Reading the interface between a minibinder and YifN

The starting design is a 77-residue minibinder that lays two helices against YifN, a putative uncharacterized protein from Escherichia coli. Most of the surface it covers is made of loops.

Target sequence: MAINFSPKVGEILECNFGNYPVSQNGPFSTTYYDGRIPPEMIKNRLVVVLNGKINGNACIVVPLSTTRDQDKLKRGMHVEIASNVINDLQFFDQQIRWAKADLVQQVSRNRLNRARTYRGYLNQCLPHELVADIQRAVIKSINAISLIN

Starting binder sequence: SEEFMRRIEAAKRRRQKNIDHDKANYARDMRELLRRGGSPSPAEIREIVEVFQHDLEMAEQGFGDRLTRIFEDEARQ

The predicted pose of the binder on its target:
């Protein structure tokens, strides 16, 4: 169920990025989340919120991934998140993740859900220093590092 | 290989565990709604159904992700 509140900066949520078009050779269900084309991000993923208040209906988020990209790490565009930083979730295993700051994007609040735990829903923000690292990586990803010095 | 097959079976068990947990949550939520007295609203019923449907989708996505990792690891050997 989509969130009905403005999330906090650093809050970890689940985001439905949708799917690519399904093959014509079988039945499929297209939801209003779908309509992605490669290489756009798809699937339900964890995200970190960087701005919960663009307006009443939109947030800015950075997706988290389990795929390591050495080039993006060296360029400061991805930020490593240790496997134990995010509390236990039902559907997302505890493992190393990377905040892909070069994929920062606006999403509708309707794409955002609380992440399910075995006992309820996650209520967690990343540590402030890690959020700052991710924010810095966004600035690098838009070639704007010279503007903050 | 023996490790490959063991990982496949573990992924299947994890999927079934998630589905069983999702069914239990759905049954509990619906039972509590019906015990409240009065008729539950269509919106209240829809919310419980949508949560269940989403939780099932997440169980399937997790299974697919685990299988992908297992196959990728096997291909590297």

The binder's first helix runs past the target's Gln90, Phe91 and Tyr118. The second sets Met58 against target Phe91 and Phe92, and forms salt bridges with target Lys43, Asp93 and Arg116.

Nothing here is measured in a lab: the structures are predicted, and every effect is judged by computation. Each variant mutates the best design so far and is compared with it. Residues belong to the binder unless marked as the target's.

1. Q: Glu57 and Gln61 both hydrogen-bond to target Asn44, and Gln61 also rests against target Lys43. Does Glu57→Tyr/Gln61→Ser enhance binding? A: No, it reduces predicted binding. Tyr57 only grazes target Asn19 and Asn44, and Ser61 makes no lasting contact. Serine is probably too short to stand in for glutamine, though either mutation could be responsible.

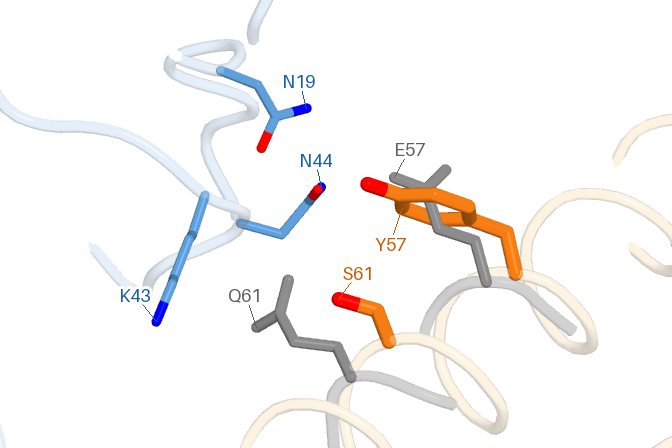
Gln61→Ser and Glu57→Tyr near target Asn19, Lys43 and Asn44, with old side chains gray, new ones orange and target residues blue. Dashes in these pictures mark polar contacts in a single prediction; the text follows the consensus of the predictions, so the two can differ.

2. Q: Glu47 lies against target Met1, Asp55 touches target Phe91 and pairs with target Arg116, and Arg69 brushes target Gln95. If I introduce Glu47→Val/Asp55→Gln/Arg69→His, does binding go down? A: Yes, it is predicted to drop. Val47 and Gln55 keep their packing, but the salt bridge disappears and His69 has no stable partner. Target Arg116 now sits near the binder's Arg28, so poorly balanced positive charge may be the cost.

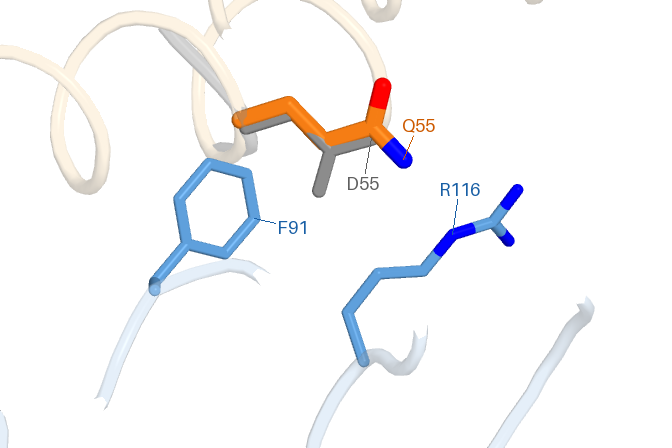
Asp55→Gln beside target Phe91 and Arg116.

3. Q: Neither Glu9 nor Lys17 has a regular contact with the target. Does Glu9→Ala/Lys17→His weaken or strengthen binding? A: It strengthens modelled binding, and both mutations carry forward. His17 settles against target Tyr118, a plausible benefit of placing a ring beside an aromatic side chain. Ala9 stays off the interface, although alanine may help by favoring a helix.

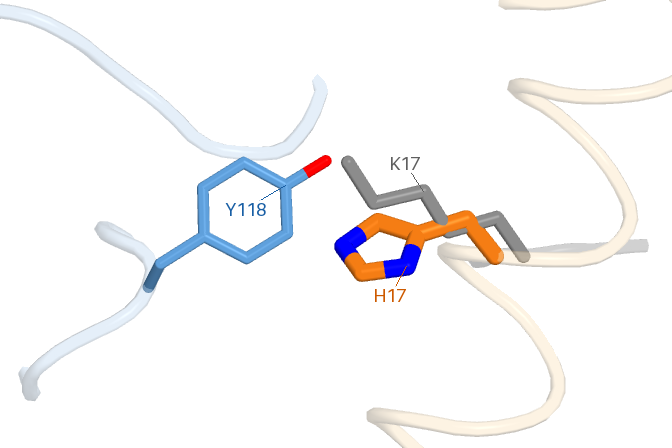
Lys17→His beside target Tyr118.

4. Q: His21 leans on target Tyr118 and hydrogen-bonds to its backbone, while Leu56 and Glu57 have no persistent target contacts in this design. Which way does binding move with His21→Val/Leu56→Asn/Glu57→Asn? A: Downward: predicted binding deteriorates. Val21 touches target Gln90 and Tyr118 without the hydrogen bond, and neither asparagine engages. Bonds from Arg14 to target Tyr118 and Arg69 to target Gln95 also vanish. Adjacent asparagines may unsettle the helix, so valine need not be the cause.

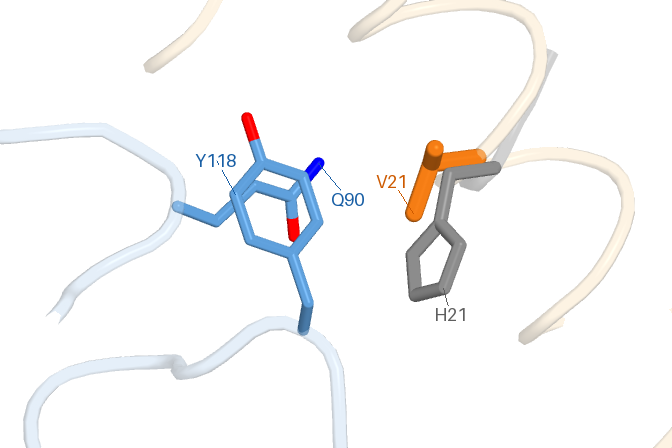
His21→Val with target Gln90 and Tyr118.

5. Q: Glu47 contacts target Met1, Arg66 forms a salt bridge with target Asp93, and Arg69 hydrogen-bonds to target Gln95. Gain, loss or no change from Glu47→Trp/Arg66→Lys/Arg69→Leu? A: A large predicted loss. The binder can no longer be placed reliably, so its new contacts are unknown. Added bulk and the removal of both arginines are possible causes.

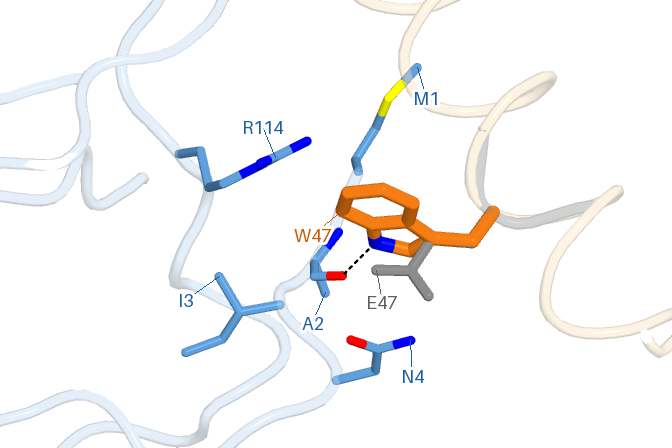
Glu47→Trp, with the old binder overlaid on the new pose, near target Met1, Ala2, Ile3, Asn4 and Arg114.

6. Q: Gly62 just skims target Phe91, while Glu44 and Phe71 make no sustained target contact. Does Glu44→Ala/Gly62→Ser/Phe71→Tyr enhance binding? A: Yes, computed binding improves, and this becomes the best design so far. Ser62 fits against target Phe91 and hydrogen-bonds to its backbone, while Ala44 and Tyr71 remain outside the interface. That small hydroxyl group may outweigh the loss of Arg14's bond to target Gln90 and Asp22's packing against target Phe91, but serine is not tested alone.

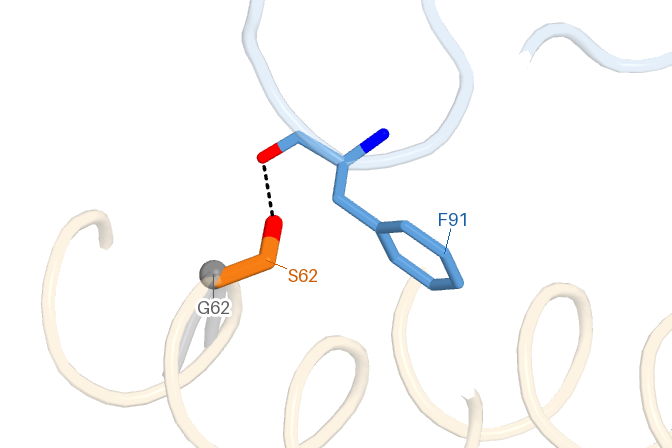
Gly62→Ser beside target Phe91.

7. Q: His17 touches target Tyr118, Asp55 meets target Phe91 and Arg116, and Met58 nestles among target Glu14, Asn44, Phe91 and Phe92. If I introduce His17→Leu/Asp55→Leu/Met58→Val, does binding go down? A: Yes, predicted binding drops sharply. The modelled complex is too uncertain to read contacts from. Leucine cannot form Asp55's salt bridge, and short, branched valine probably cannot fill methionine's space.

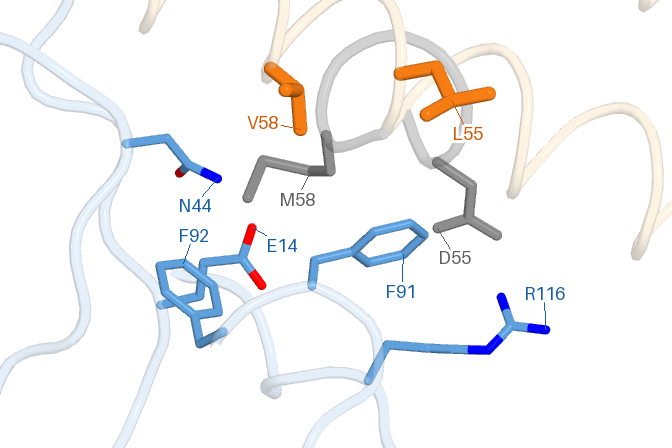
Met58→Val and Asp55→Leu with target Glu14, Asn44, Phe91, Phe92 and Arg116.

8. Q: His21 and Asp22 hydrogen-bond to target Tyr118 and Gln90 respectively, and Asp65 pairs with target Lys43. Does His21→Tyr/Asp22→Ser/Asp65→Glu weaken or strengthen binding? A: It weakens it in the prediction. Tyr21 preserves histidine's contacts, but Ser22 scarcely reaches target Gln90 and Glu65 loses the salt bridge. Altered side-chain lengths may cost more than is regained elsewhere, including a new salt bridge from Arg69 to target Asp93.

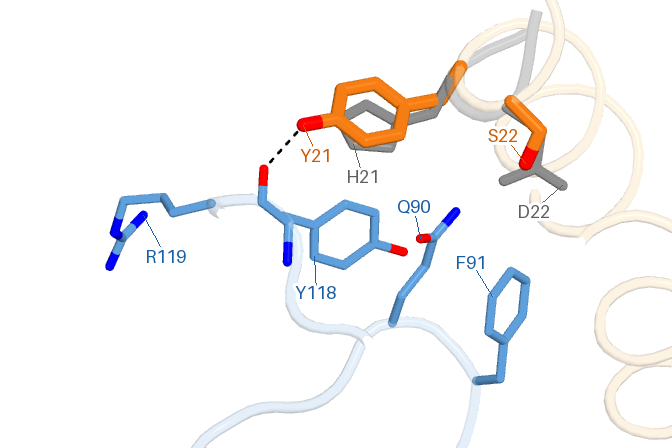
His21→Tyr and Asp22→Ser near target Gln90, Phe91, Tyr118 and Arg119.

9. Q: His54 hydrogen-bonds to target Glu14, and Asp55 bridges to target Arg116 beside target Phe91. In which direction does His54→Leu/Asp55→Phe take binding? A: Steeply downward, by the prediction. Phe55 lies against target Phe91, Arg116 and Tyr121, while Leu54 makes only glancing contact, and neighboring residues shed some packing. Hydrophobic surface seems a poor substitute for polar partners to these charged target residues.

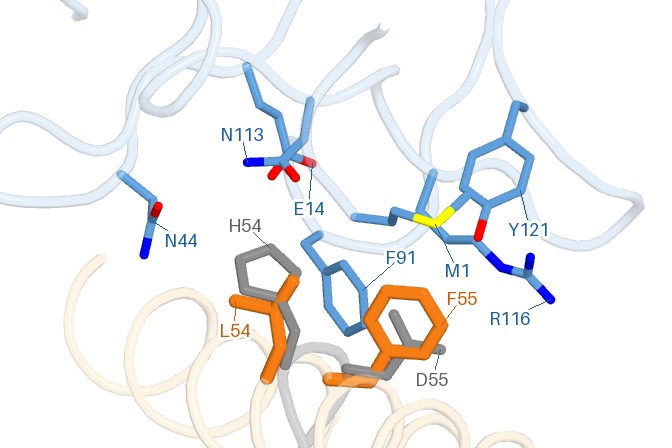
Asp55→Phe and His54→Leu among target residues including Glu14, Phe91, Arg116 and Tyr121.

10. Q: Asn25 lightly brushes target Arg116, and Ser62 bonds to the backbone of target Phe91. Gain, loss or no change from Asn25→Asp/Ser62→Gly? A: A loss in expected binding. Asp25 adds a salt bridge to target Arg116, while Gly62 gives up serine's hold. The bridge may add little because Asp55 already pairs with that arginine.

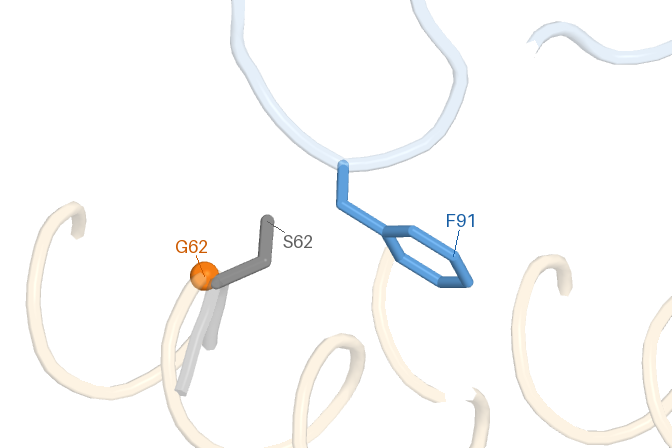
Ser62→Gly beside target Phe91.

11. Q: Asp22 hydrogen-bonds to target Gln90, and Asn25 sits at the fringe of target Arg116. Does Asp22→Asn/Asn25→Val enhance binding? A: Yes, it enhances predicted binding, and both mutations are kept. Asn22 retains the hydrogen bond and Val25 remains peripheral, so the contacts do not explain the improvement.

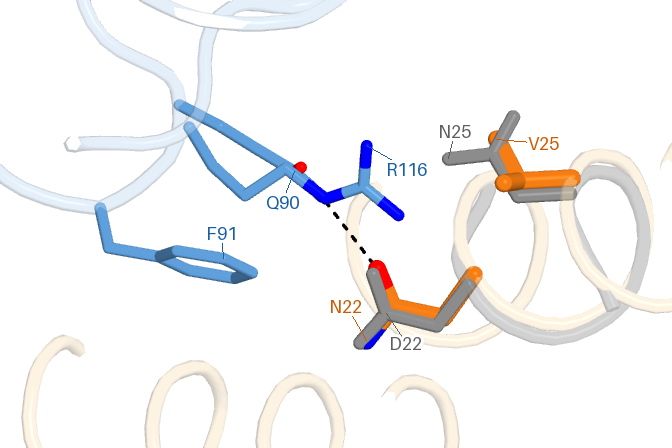
Asp22→Asn and Asn25→Val with target Gln90, Phe91 and Arg116.

12. Q: Asn18 and His21 both hydrogen-bond to target Tyr118, while Asn18 and Ser62 contact target Phe91. If I introduce Asn18→Asp/His21→Val/Ser62→Gly, does binding go down? A: No, modelled binding holds about steady, and the variant is not adopted. Asp18 keeps asparagine's contacts, but positions 21 and 62 lose their bonds to the target backbone. Arg14 gains a bond to the backbone of target Gln90, though what offsets the losses is unclear.

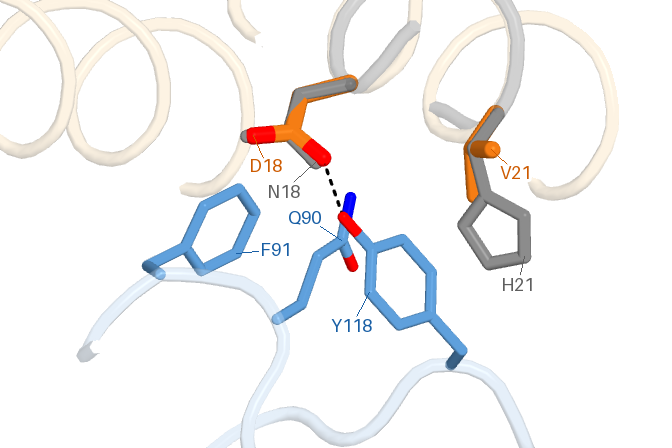
Asn18→Asp and His21→Val near target Gln90, Phe91 and Tyr118.

13. Q: Glu47 rests on target Met1, and Met58 sits among target Glu14, Asn44, Phe91 and Phe92. Does Glu47→Ile/Met58→His weaken or strengthen binding? A: It greatly weakens computed binding. Ile47 still touches target Met1. His58 hydrogen-bonds to target Glu14 but loses target Phe92, and the first helix loses bonds to target Tyr118. A rigid polar ring probably suits this site less well than flexible methionine, though Ile47 may contribute.

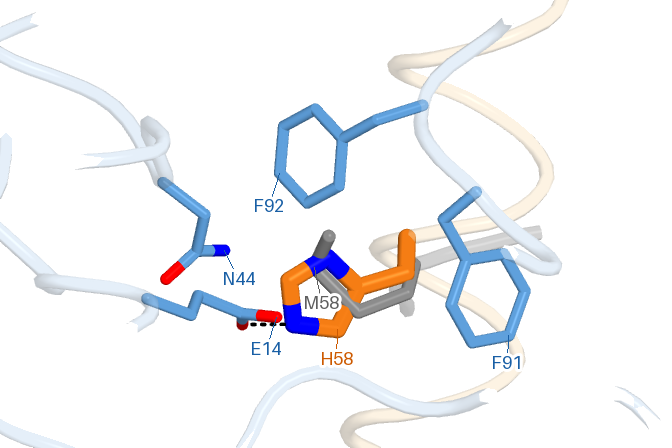
Met58→His among target Glu14, Asn44, Phe91 and Phe92.

14. Q: His21 bonds to the backbone of target Tyr118, and Asn22 to target Gln90. Which way does binding shift with His21→Gln/Asn22→Ser? A: Downward: it is predicted to deteriorate. Both new side chains make only faint contact, and His17 and Asn18 lose interactions with target Tyr118. The first helix appears to loosen around that tyrosine.

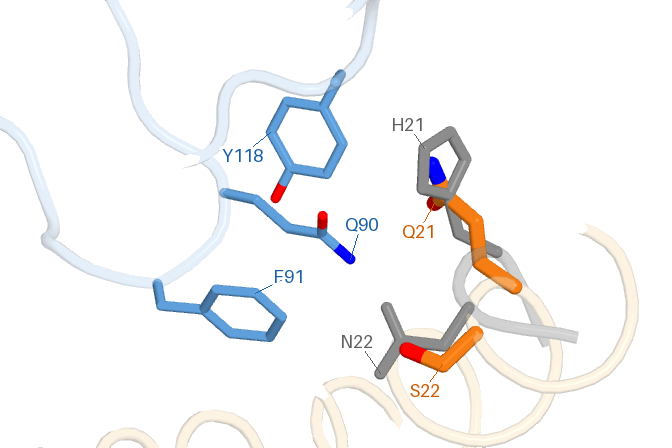
His21→Gln and Asn22→Ser with target Gln90, Phe91 and Tyr118.

15. Q: His21 holds target Tyr118, while Arg15 and Asp29 have no consistent target partners. Gain, loss or no change from Arg15→His/His21→Val/Asp29→Asn? A: Essentially no predicted change, so the best design so far stands. Val21 keeps the packing without the hydrogen bond, and His15 and Asn29 stay unengaged. New contacts from Ala59 to target Phe91 and Arg69 to target Asp93 may compensate.

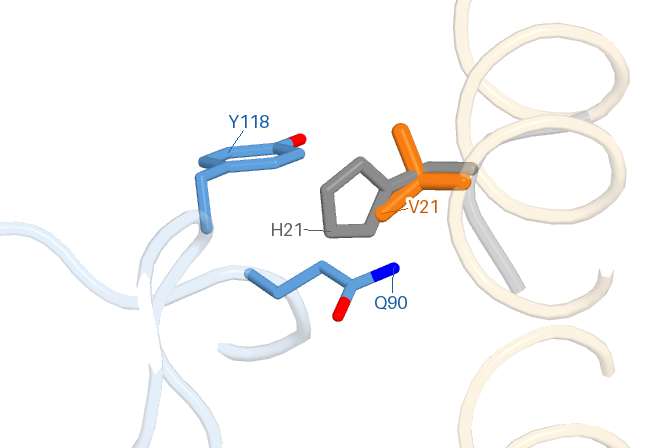
His21→Val beside target Gln90 and Tyr118.

16. Q: His21 and Ser62 bond to the backbones of target Tyr118 and Phe91 respectively. Does His21→Val/Ser62→Gly enhance binding? A: No, it greatly reduces predicted binding. Both bonds go, along with a bond from Gln61 to target Asn44, despite new links to target Gln90. Variant 12 differs only by also having Asn18→Asp and holds steady, so Asp18 appears to cushion these mutations. The contacts do not clearly show how.

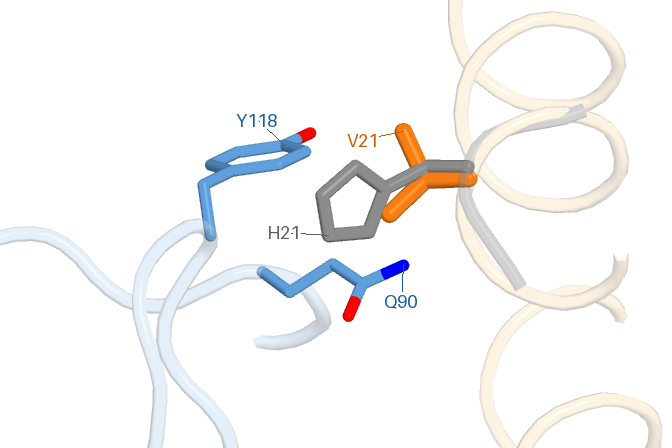
His21→Val near target Gln90 and Tyr118.

17. Q: Glu47 touches target Met1, and Asp65 forms a salt bridge with target Lys43. If I introduce Glu47→Met/Asp65→Glu, does binding go down? A: Yes, it is expected to drop. Met47 keeps its contact, but Glu65 loses the bridge and Gln61 slips off target Lys43, as in variant 8. Glutamate has the same charge as aspartate, but its extra length probably misplaces it.

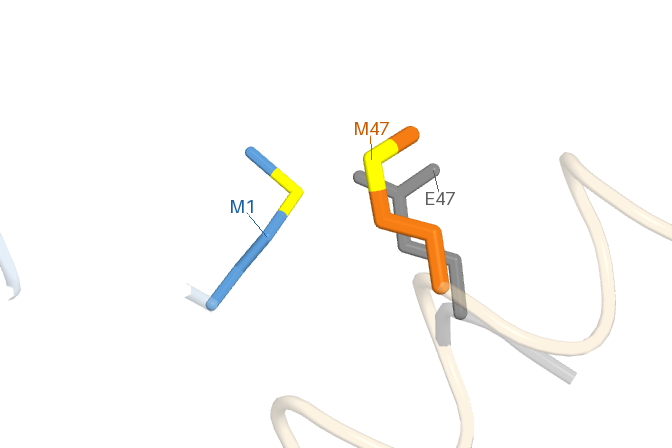
Glu47→Met beside target Met1.

18. Q: Asp55 touches target Phe91 and pairs with target Arg116, while Gln61 engages target Lys43 and Asn44. Which direction does binding take with Asp55→Trp/Gln61→His? A: Downward: modelled binding deteriorates markedly. Trp55 spreads over target Phe91, Arg116 and Tyr121, and His61 keeps only part of glutamine's hold. The salt bridges from positions 55 and 65 both vanish, and the added packing seems unable to repay that.

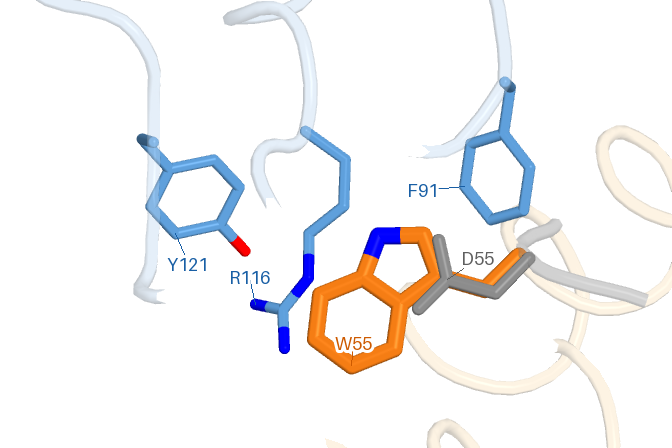
Asp55→Trp with target Phe91, Arg116 and Tyr121.

The best design overall is variant 11, which accumulates Glu9→Ala/Lys17→His/Asp22→Asn/Asn25→Val/Glu44→Ala/Gly62→Ser/Phe71→Tyr. It is predicted to bind far better than the starting design, and its interface is modelled with confidence.

Final binder sequence: SEEFMRRIAAAKRRRQHNIDHNKAVYARDMRELLRRGGSPSPAAIREIVEVFQHDLEMAEQSFGDRLTRIYEDEARQ

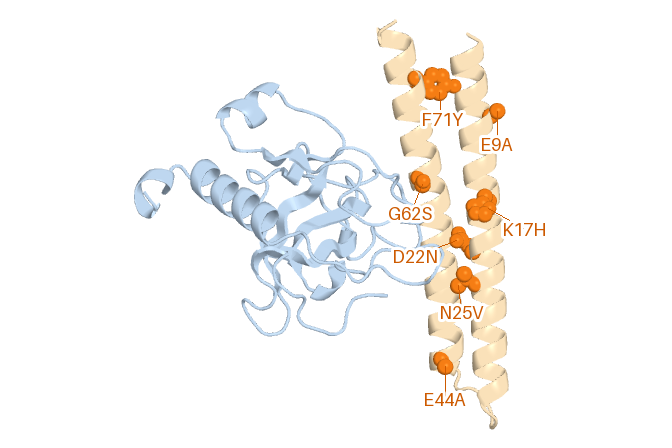
The whole final complex, with the target pale blue, the binder pale orange and side chains that differ from the start as orange spheres.

So what does YifN want from a binder? Because the mutations come in groups, preferences at single positions are inferences. On the second helix, the predictions favor flexible, hydrophobic Met58 against target Phe91 and Phe92, surrounded by polar side chains of the appropriate length. Asp55 and Asp65 pair with target Arg116 and Lys43, Gln61 reaches target Asn44, and small Ser62 bonds to the backbone of target Phe91. His54, Arg66 and Arg69 supply partners for target Glu14, Asp93 and Gln95.

On the first helix, the predictions favor histidines at 17 and 21 against target Tyr118, supported by hydrogen bonds from Arg14 and Asn18, with Asn22 reaching target Gln90. Valine at 21 is tolerated only in some combinations.

The predictions favor avoiding neutral or bulky replacements for Asp55, valine or histidine at 58, glutamate at 65 and serine at 22. Every variant that replaces Glu47 or Gln61 also fares worse, though always alongside other mutations. Above all, they favor keeping well-placed salt bridges and hydrogen bonds over trading them for more hydrophobic surface.